# Reading the interface of a minibinder against a BrnT family toxin

The binder covers a surface of a bacterial BrnT family toxin where an exposed, largely charged strand runs beside a nonpolar patch formed by strand and helix side chains. All structures and effects on binding described here are computed estimates, and none has been tested experimentally.

Target sequence: MEIEFDPAKDATNFAKHGVSLQAANVFDWDTAFEREDDRFDYGEIRIVALGLIGDHVHVLVFTEGSHDDAIRAISLRPAEKHEVRFYYGQV

Starting binder, 87 residues: QKEEKLVIRTLKDLEKAVKEFGVGQILFALEHLPDKGVPEKDVKKAMRKLEKEGDTKYLLEFLKKYKYELIFKKKSGRKRIKIEKIQ

In silico complex, binder last:
Amino acid sequence: MEIEFDPAKDATNFAKHGVSLQAANVFDWDTAFEREDDRFDYGEIRIVALGLIGDHVHVLVFTEGSHDDAIRAISLRPAEKHEVRFYYGQV
Amino acid sequence: QKEEKLVIRTLKDLEKAVKEFGVGQILFALEHLPDKGVPEKDVKKAMRKLEKEGDTKYLLEFLKKYKYELIFKKKSGRKRIKIEKIQ
């Protein structure tokens, strides 16, 4: 799977969250939870994924990439406490 | 690449989805409902009954009450869920 992103959005994401969108390259898809986010009609489908990068739970927002084996990362941040609790089964 | 899609309309659909996608994927979609205006107490109750009791019937009735449906999607081994207001 190829991870695409806009370098300008990467810089904004890093300034805001302390994480580069490049880190999506090591996101653990096999153990992630995914849902579509349709709260806003931007003309594209956004997907929210909750999963691991290393030992830490992250939230990755992405959409379809330029080809079949690609996604375009939109934002990436460390998970908040309630999201970490969900990931590990503490509802 | 082909995307497989299952729209949950019956108890049988929901039971198939639990078996194929797991309770956690369903819970992840449900936790988002308070942001869409569904009372948080009601969402948490439906989540707890599904998680602790396997109560798929309660979940289906909950979804009908608030006029939502679950749509399960699978593509290249990745699984995701859409929860959508029925209009």
């Amino acid at each position: 799977m190829e991870i695409e992103f806009d370098p300008a959005k990467d810089a904004t994401n890093f300034a805001k969250h302390g994480v580069s969108l490049q880190a999506a390259n090591v996101f653990d898809w096999d153990t992630a939870f995914e849902r579509e986010d349709d709260r806003f009609d931007y003309g594209e489908i956004r997907i929210v994924a909750l999963g691991l990068i290393g030992d830490h739970v992250h939230v990755l927002v992405f959409t379809e990439g330029s080809h079949d084996d690609a996604i375009r990362a939109i934002s990436l941040r460390p998970a908040e406490k309630h999201e970490v609790r969900f990931y590990y089964g503490q509802v | 690449q082909k995307e497989e899609k299952l729209v949950i309309r019956t108890l049988k659909d929901l039971e198939k989805a639990v078996k194929e996608f797991g309770v956690g994927q369903i819970l992840f979609a449900l936790e988002h409902l308070p942001d869409k205006g569904v009372p948080e107490k009601d969402v948490k109750k439906a989540m707890r009954k599904l998680e602790k009791e396997g109560d798929t019937k309660y979940l289906l009735e909950f979804l009908k009450k608030y006029k939502y449906e679950l749509i399960f999607k699978k593509k290249s081994g990745r699984k995701r869920i859409k929860i959508e207001k029925i209009q």

The binder meets this surface mainly with its second helix and third strand. Each mutant is compared with the parent sequence, meaning the best design so far, and its mutations are carried forward only if it is superior.

## The second helix and the third strand

The first mutant combines L27H, F28R and E31T in the second helix and is far inferior by the score. In the parent sequence, binder Phe28 rests against target Phe33, Glu34, Arg35, Val48, Leu50 and Phe86. Binder Leu27 and Glu31 also touch target Phe86, and Glu31 forms a salt bridge with target Arg35. The mutant cannot be placed reliably, plausibly because polar groups suit this patch poorly, though no single mutation can be blamed.

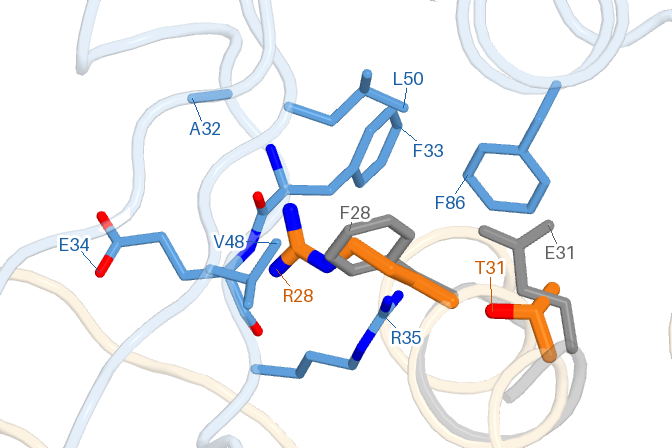
F28R and E31T laid onto the parent pose near target Phe33, Arg35 and Phe86, with old side chains gray, new ones orange and target residues blue. Only one of the repeated predictions is pictured each time, with dashes for its possible hydrogen bonds; a bond that most other predictions lack is treated as absent in the text.

R80H, in the third strand, leaves the score about level. Binder Arg80 lies against target Glu34 and Ile47 and pairs with target Glu64. Histidine keeps the packing and trades the salt bridge for a hydrogen bond to target Glu36, which may be an even exchange.

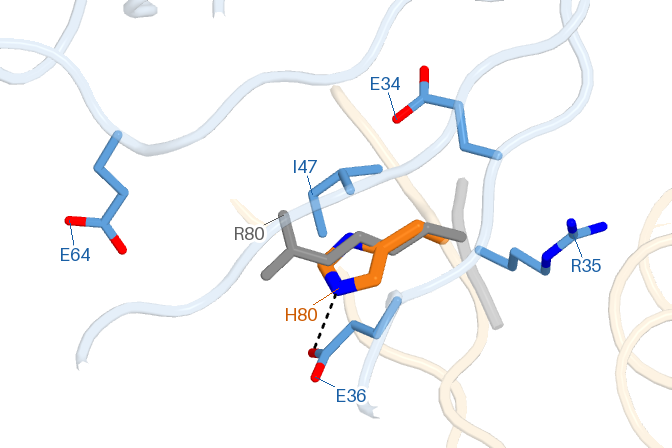
R80H beside target Glu34, Glu36, Ile47 and Glu64.

Together, F28I, H32E and K36F give a far inferior score. They remove the binder's aromatic ring from the nonpolar patch, put an acid where histidine touched target Arg35 and Arg39, and take away the lysine paired with target Asp38. No dependable pose emerges, and the three effects cannot be separated.

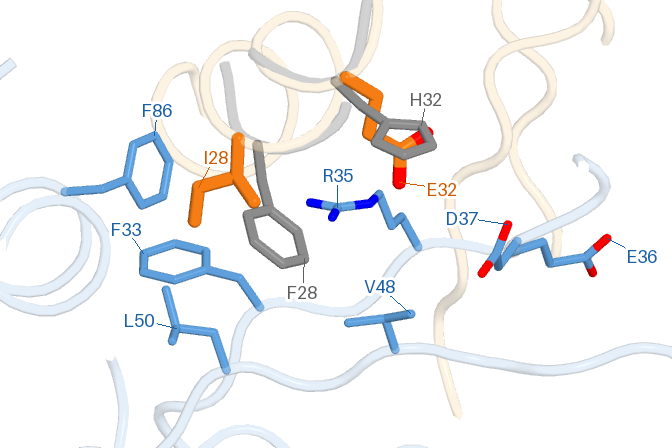
F28I and H32E laid onto the parent pose near target Phe33, Arg35 and Phe86.

With L27V, the score is essentially unchanged. Valine touches target Phe86 as leucine does, suggesting that a smaller nonpolar side chain is enough here.

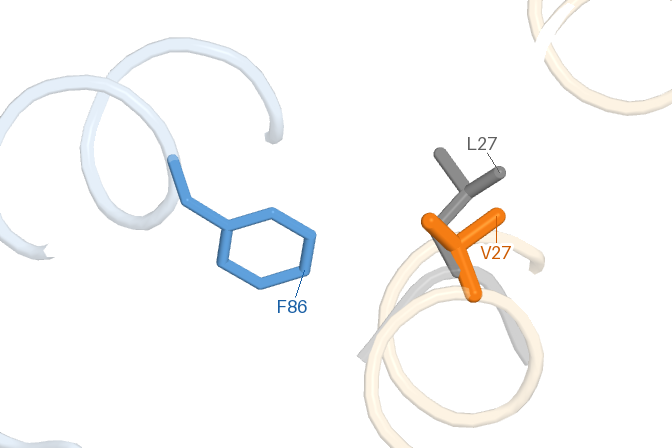
L27V beside target Phe86.

## Along the paired strands

The mutant carrying Q1K, Q25W and I81D is comparable to the parent sequence by the score. Binder Lys1 makes no lasting contact, and binder Trp25 still lies on target Phe33 but lacks glutamine's hydrogen bond to the backbone of target Glu34. Binder Asp81 keeps the main-chain hydrogen bonds to target Glu34 and Glu36. Strands pair through their backbones, which may explain why so different a side chain is tolerated.

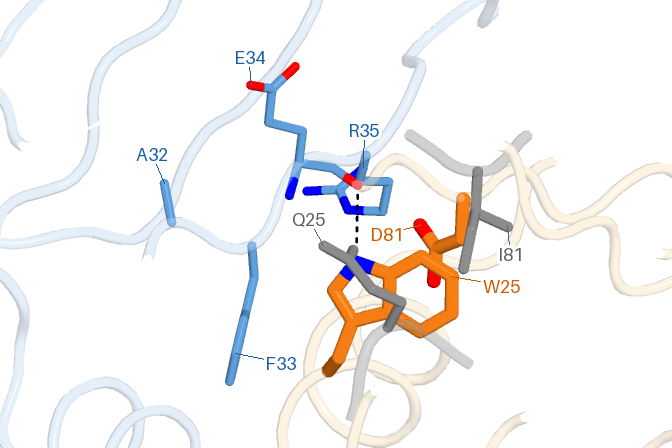
I81D and Q25W near target Phe33, Glu34 and Arg35.

Q1Y, I81N and I83N make a mutant that is far inferior by the score. In the parent sequence, binder Gln1 and Ile83 only graze the target, and the mutant has no trustworthy pose, so the contacts explain little. Since position 81 accepts aspartate in the previous mutant, one possibility is that losing both isoleucines unsettles the binder's own strand.

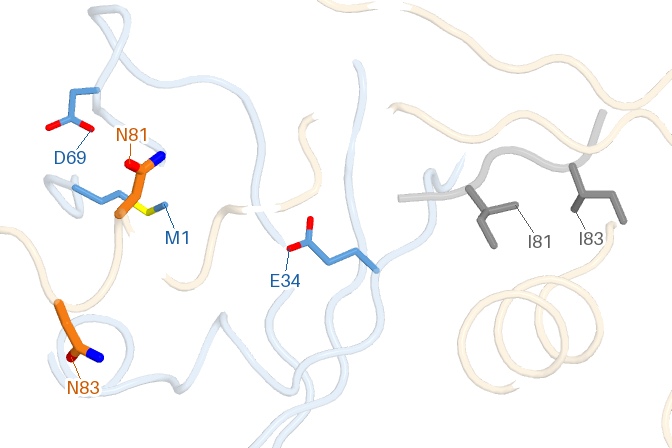
I81N and I83N laid onto the parent pose, with target Met1, Glu34 and Asp69.

E84H, farther along the third strand, is superior by the score and enters the parent sequence. Binder Glu84 sits close to the negative charge of target Asp38, whereas histidine just brushes that residue, so relief of repulsion is the likely reason. Binder Glu51 also gains a hydrogen bond to target Gln90, and binder Ile81 loses one to target Glu34, but both shifts accompany the neutral L27V too.

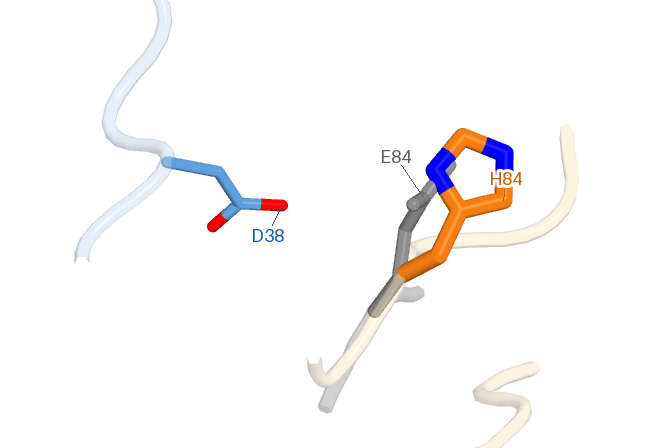
E84H beside target Asp38.

## The nonpolar patch

Q25V, in the second helix, gives a superior score and is carried forward. Valine gives up the hydrogen bond to target Glu34 but stays on target Phe33, where a compact nonpolar group plausibly fits better than an amide. Other contacts shift too: binder Glu31 leaves target Arg35 for His82, near Glu83, and binder Glu51 pairs with target Arg85.

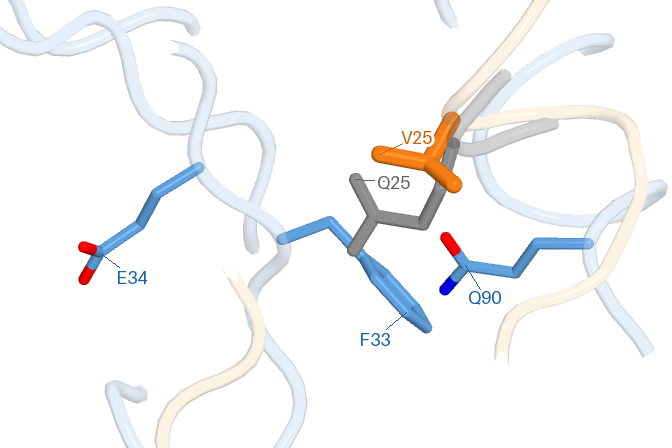
Q25V near target Phe33, Glu34 and Gln90, with the old binder laid onto the new pose.

By the score, F28A is inferior to this new parent sequence. The binder's ring packs against target Arg35, Val48, Leu50 and Phe86, while alanine scarcely reaches the surface. This single mutation isolates position 28 and suggests that its bulk is needed to cover the patch.

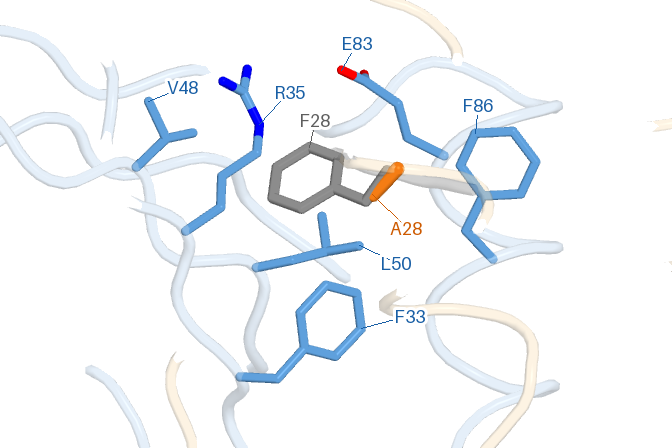
F28A among target Phe33, Arg35, Val48, Leu50 and Phe86.

## The acidic strand and its surroundings

R80E proves inferior by the score. In the current parent sequence, binder Arg80 lies across target Glu34, Glu36 and Ile47 and forms a salt bridge with Glu34. Glutamate instead brings a like charge near target Glu36, which loses its bonds to binder Lys73 and Ile81. Given that histidine is tolerated earlier, the added negative charge probably matters more than the missing positive one.

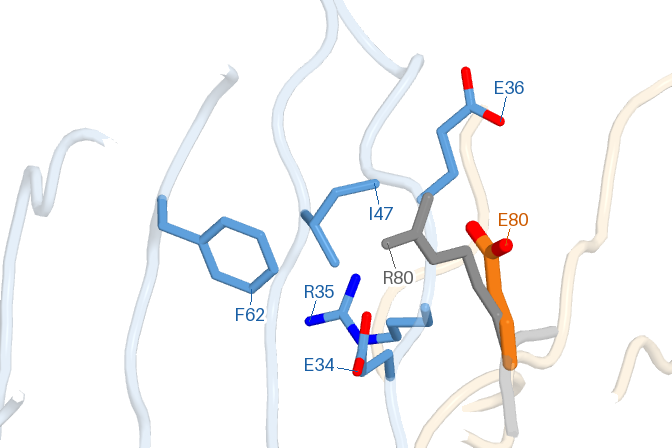
R80E beside target Glu34, Glu36 and Ile47.

F21Y, in the first helix, makes no clear difference to the score. Phenylalanine skims target Phe33 and Gln90, and tyrosine skims only the latter, consistent with a peripheral position.

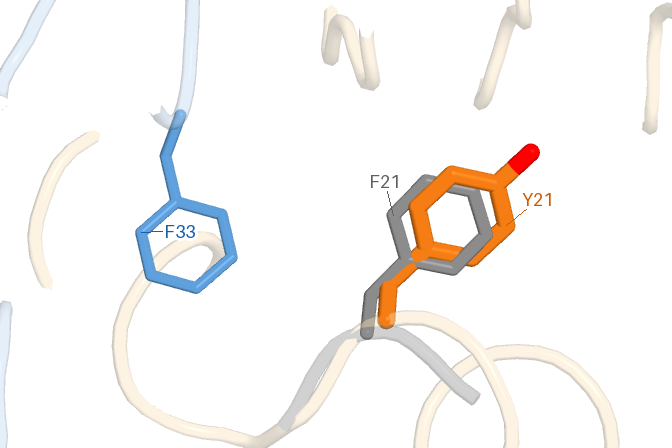
F21Y near target Phe33.

The R78W mutant has an inferior score. Binder Arg78, in the third strand, leans on target Trp29 and pairs with target Glu34, while tryptophan finds no stable partner. Arginine seems to suit this spot because it offers both a long packing surface and a positive tip.

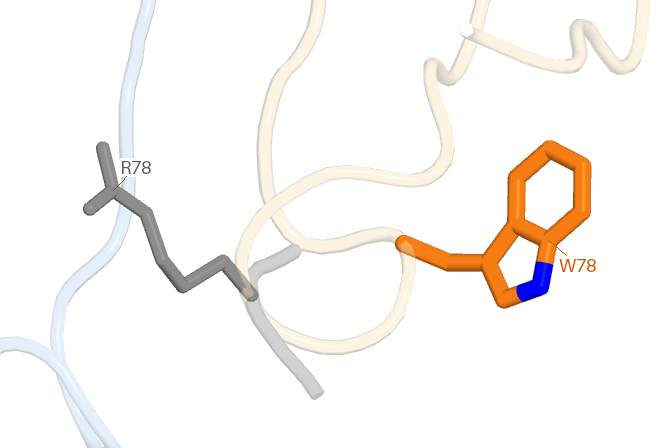
R78W with the old binder laid onto the new pose and no target residue near enough to draw.

## Facing the target's helix

Reversing a charge with E31K produces a roughly equal score. Binder Glu31 donates no strong advantage, it seems: its hydrogen bond to target His82 comes with a like charge nearby at target Glu83. Lysine gives up both and settles on target Phe86, so gains and losses may cancel.

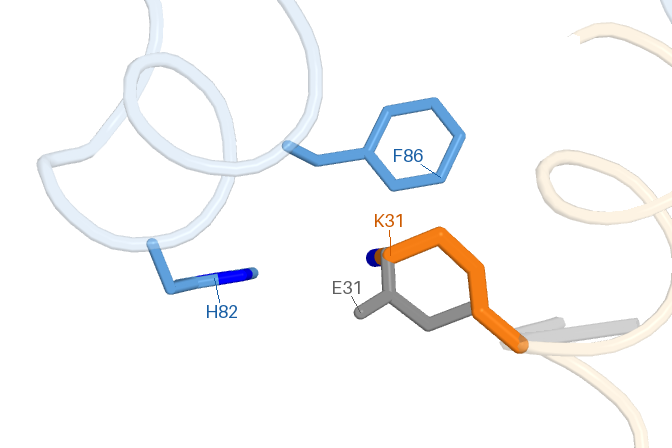
E31K near target His82 and Phe86, with the old binder laid onto the new pose.

V23G, E31F and H32F, all in the second helix, are together far inferior by the score. Binder Phe31 packs against target His82, Glu83 and Phe86, and binder Phe32 stays on target Arg35, so these contacts do not explain the drop. Glycine loses valine's faint contact with target Gly89 and Gln90 and might loosen the helix, but it is not tested alone.

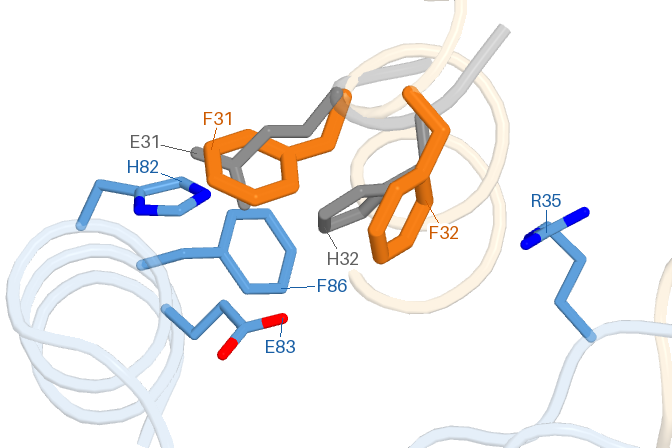
E31F and H32F near target Arg35, His82, Glu83 and Phe86, with the old binder laid onto the new pose.

L27R scores as far inferior to the parent sequence. Arginine still touches target Phe86 and reaches target Val91, but binder Glu31 and Glu51 lose their bonds to target His82 and Arg85, respectively. Since valine is acceptable here, the likely trouble is a long, charged group on a nonpolar surface.

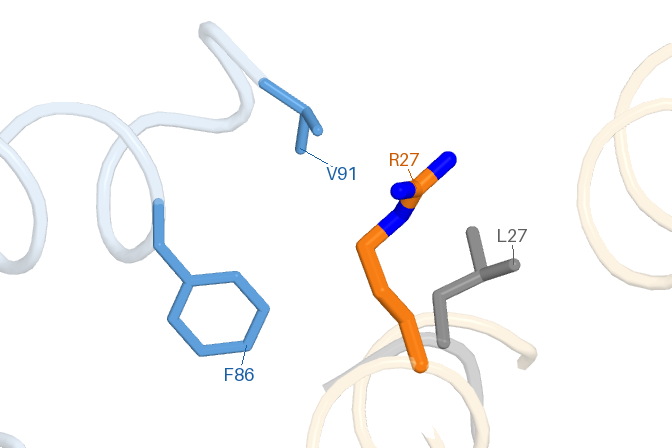
L27R near target Phe86 and Val91, with the old binder laid onto the new pose.

## Both faces of the target's strand

Combining F21L, R78E and R80K yields a far inferior score. Binder Leu21 has no persistent contact, Glu78 faces the like charge of target Glu34, and binder Lys80 touches that glutamate without a salt bridge. Poorer charge matching would agree with the single mutations at 78 and 80, although each mutation's share is unknown.

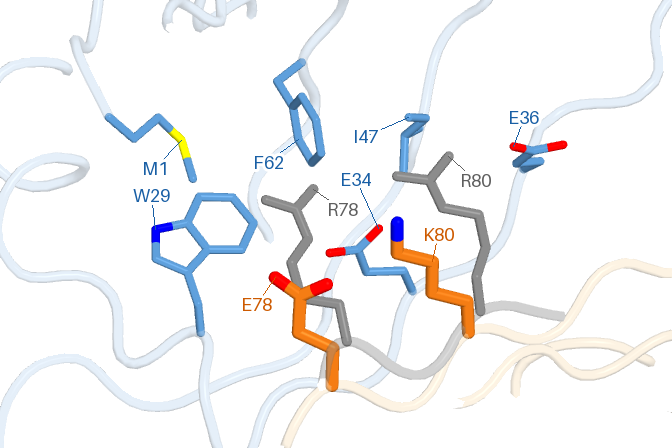
R80K and R78E near target Trp29, Glu34, Glu36 and Ile47.

The mutant with F21Y, V25I and H32T is superior by the score, and all three mutations are kept. Binder Tyr21 grazes target Gln90, while Ile25 and Thr32 of the binder maintain the packing on target Phe33 and Arg35. Target Arg35 regains a backbone hydrogen bond from binder Phe28 and a salt bridge with binder Glu31. F21Y alone is neutral, which points toward the other two mutations or the combination.

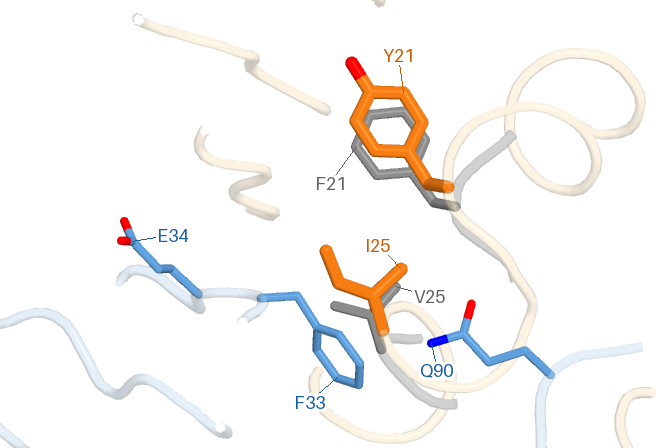
V25I and F21Y near target Phe33, Glu34 and Gln90.

## The whole interface

The best design carries F21Y, Q25I, H32T and E84H relative to the start. It is far superior to the start by the score, and its interface is modeled with confidence.

Final binder: QKEEKLVIRTLKDLEKAVKEYGVGIILFALETLPDKGVPEKDVKKAMRKLEKEGDTKYLLEFLKKYKYELIFKKKSGRKRIKIHKIQ

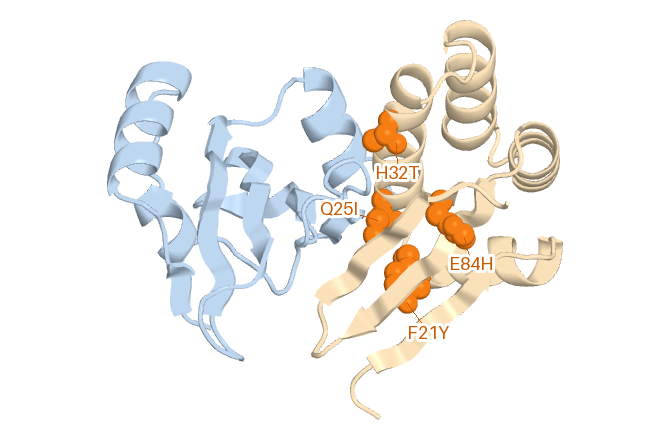
The final complex, with the target pale blue, the binder pale orange and side chains that differ from the start as orange spheres.

The predictions favor a binder helix that covers the nonpolar patch. That means a large aromatic residue at 28 over target Val48, Leu50 and Phe86, leucine or valine at 27 against target Phe86, and a branched nonpolar residue at 25 on target Phe33. Binder position 31 accepts either charge, and threonine serves at 32 in the best combination.

Along the target's acidic strand, they favor backbone pairing through binder residues 79 and 81, flanked by arginine at 78 and arginine or histidine at 80. The changes to avoid for predicted binding are acids at binder positions 78, 80 and 84, tryptophan at 78, arginine at 27 and a small side chain at 28. Glycine at 23 and paired polar replacements at 81 and 83 also deserve caution, though that evidence comes only from combined mutations.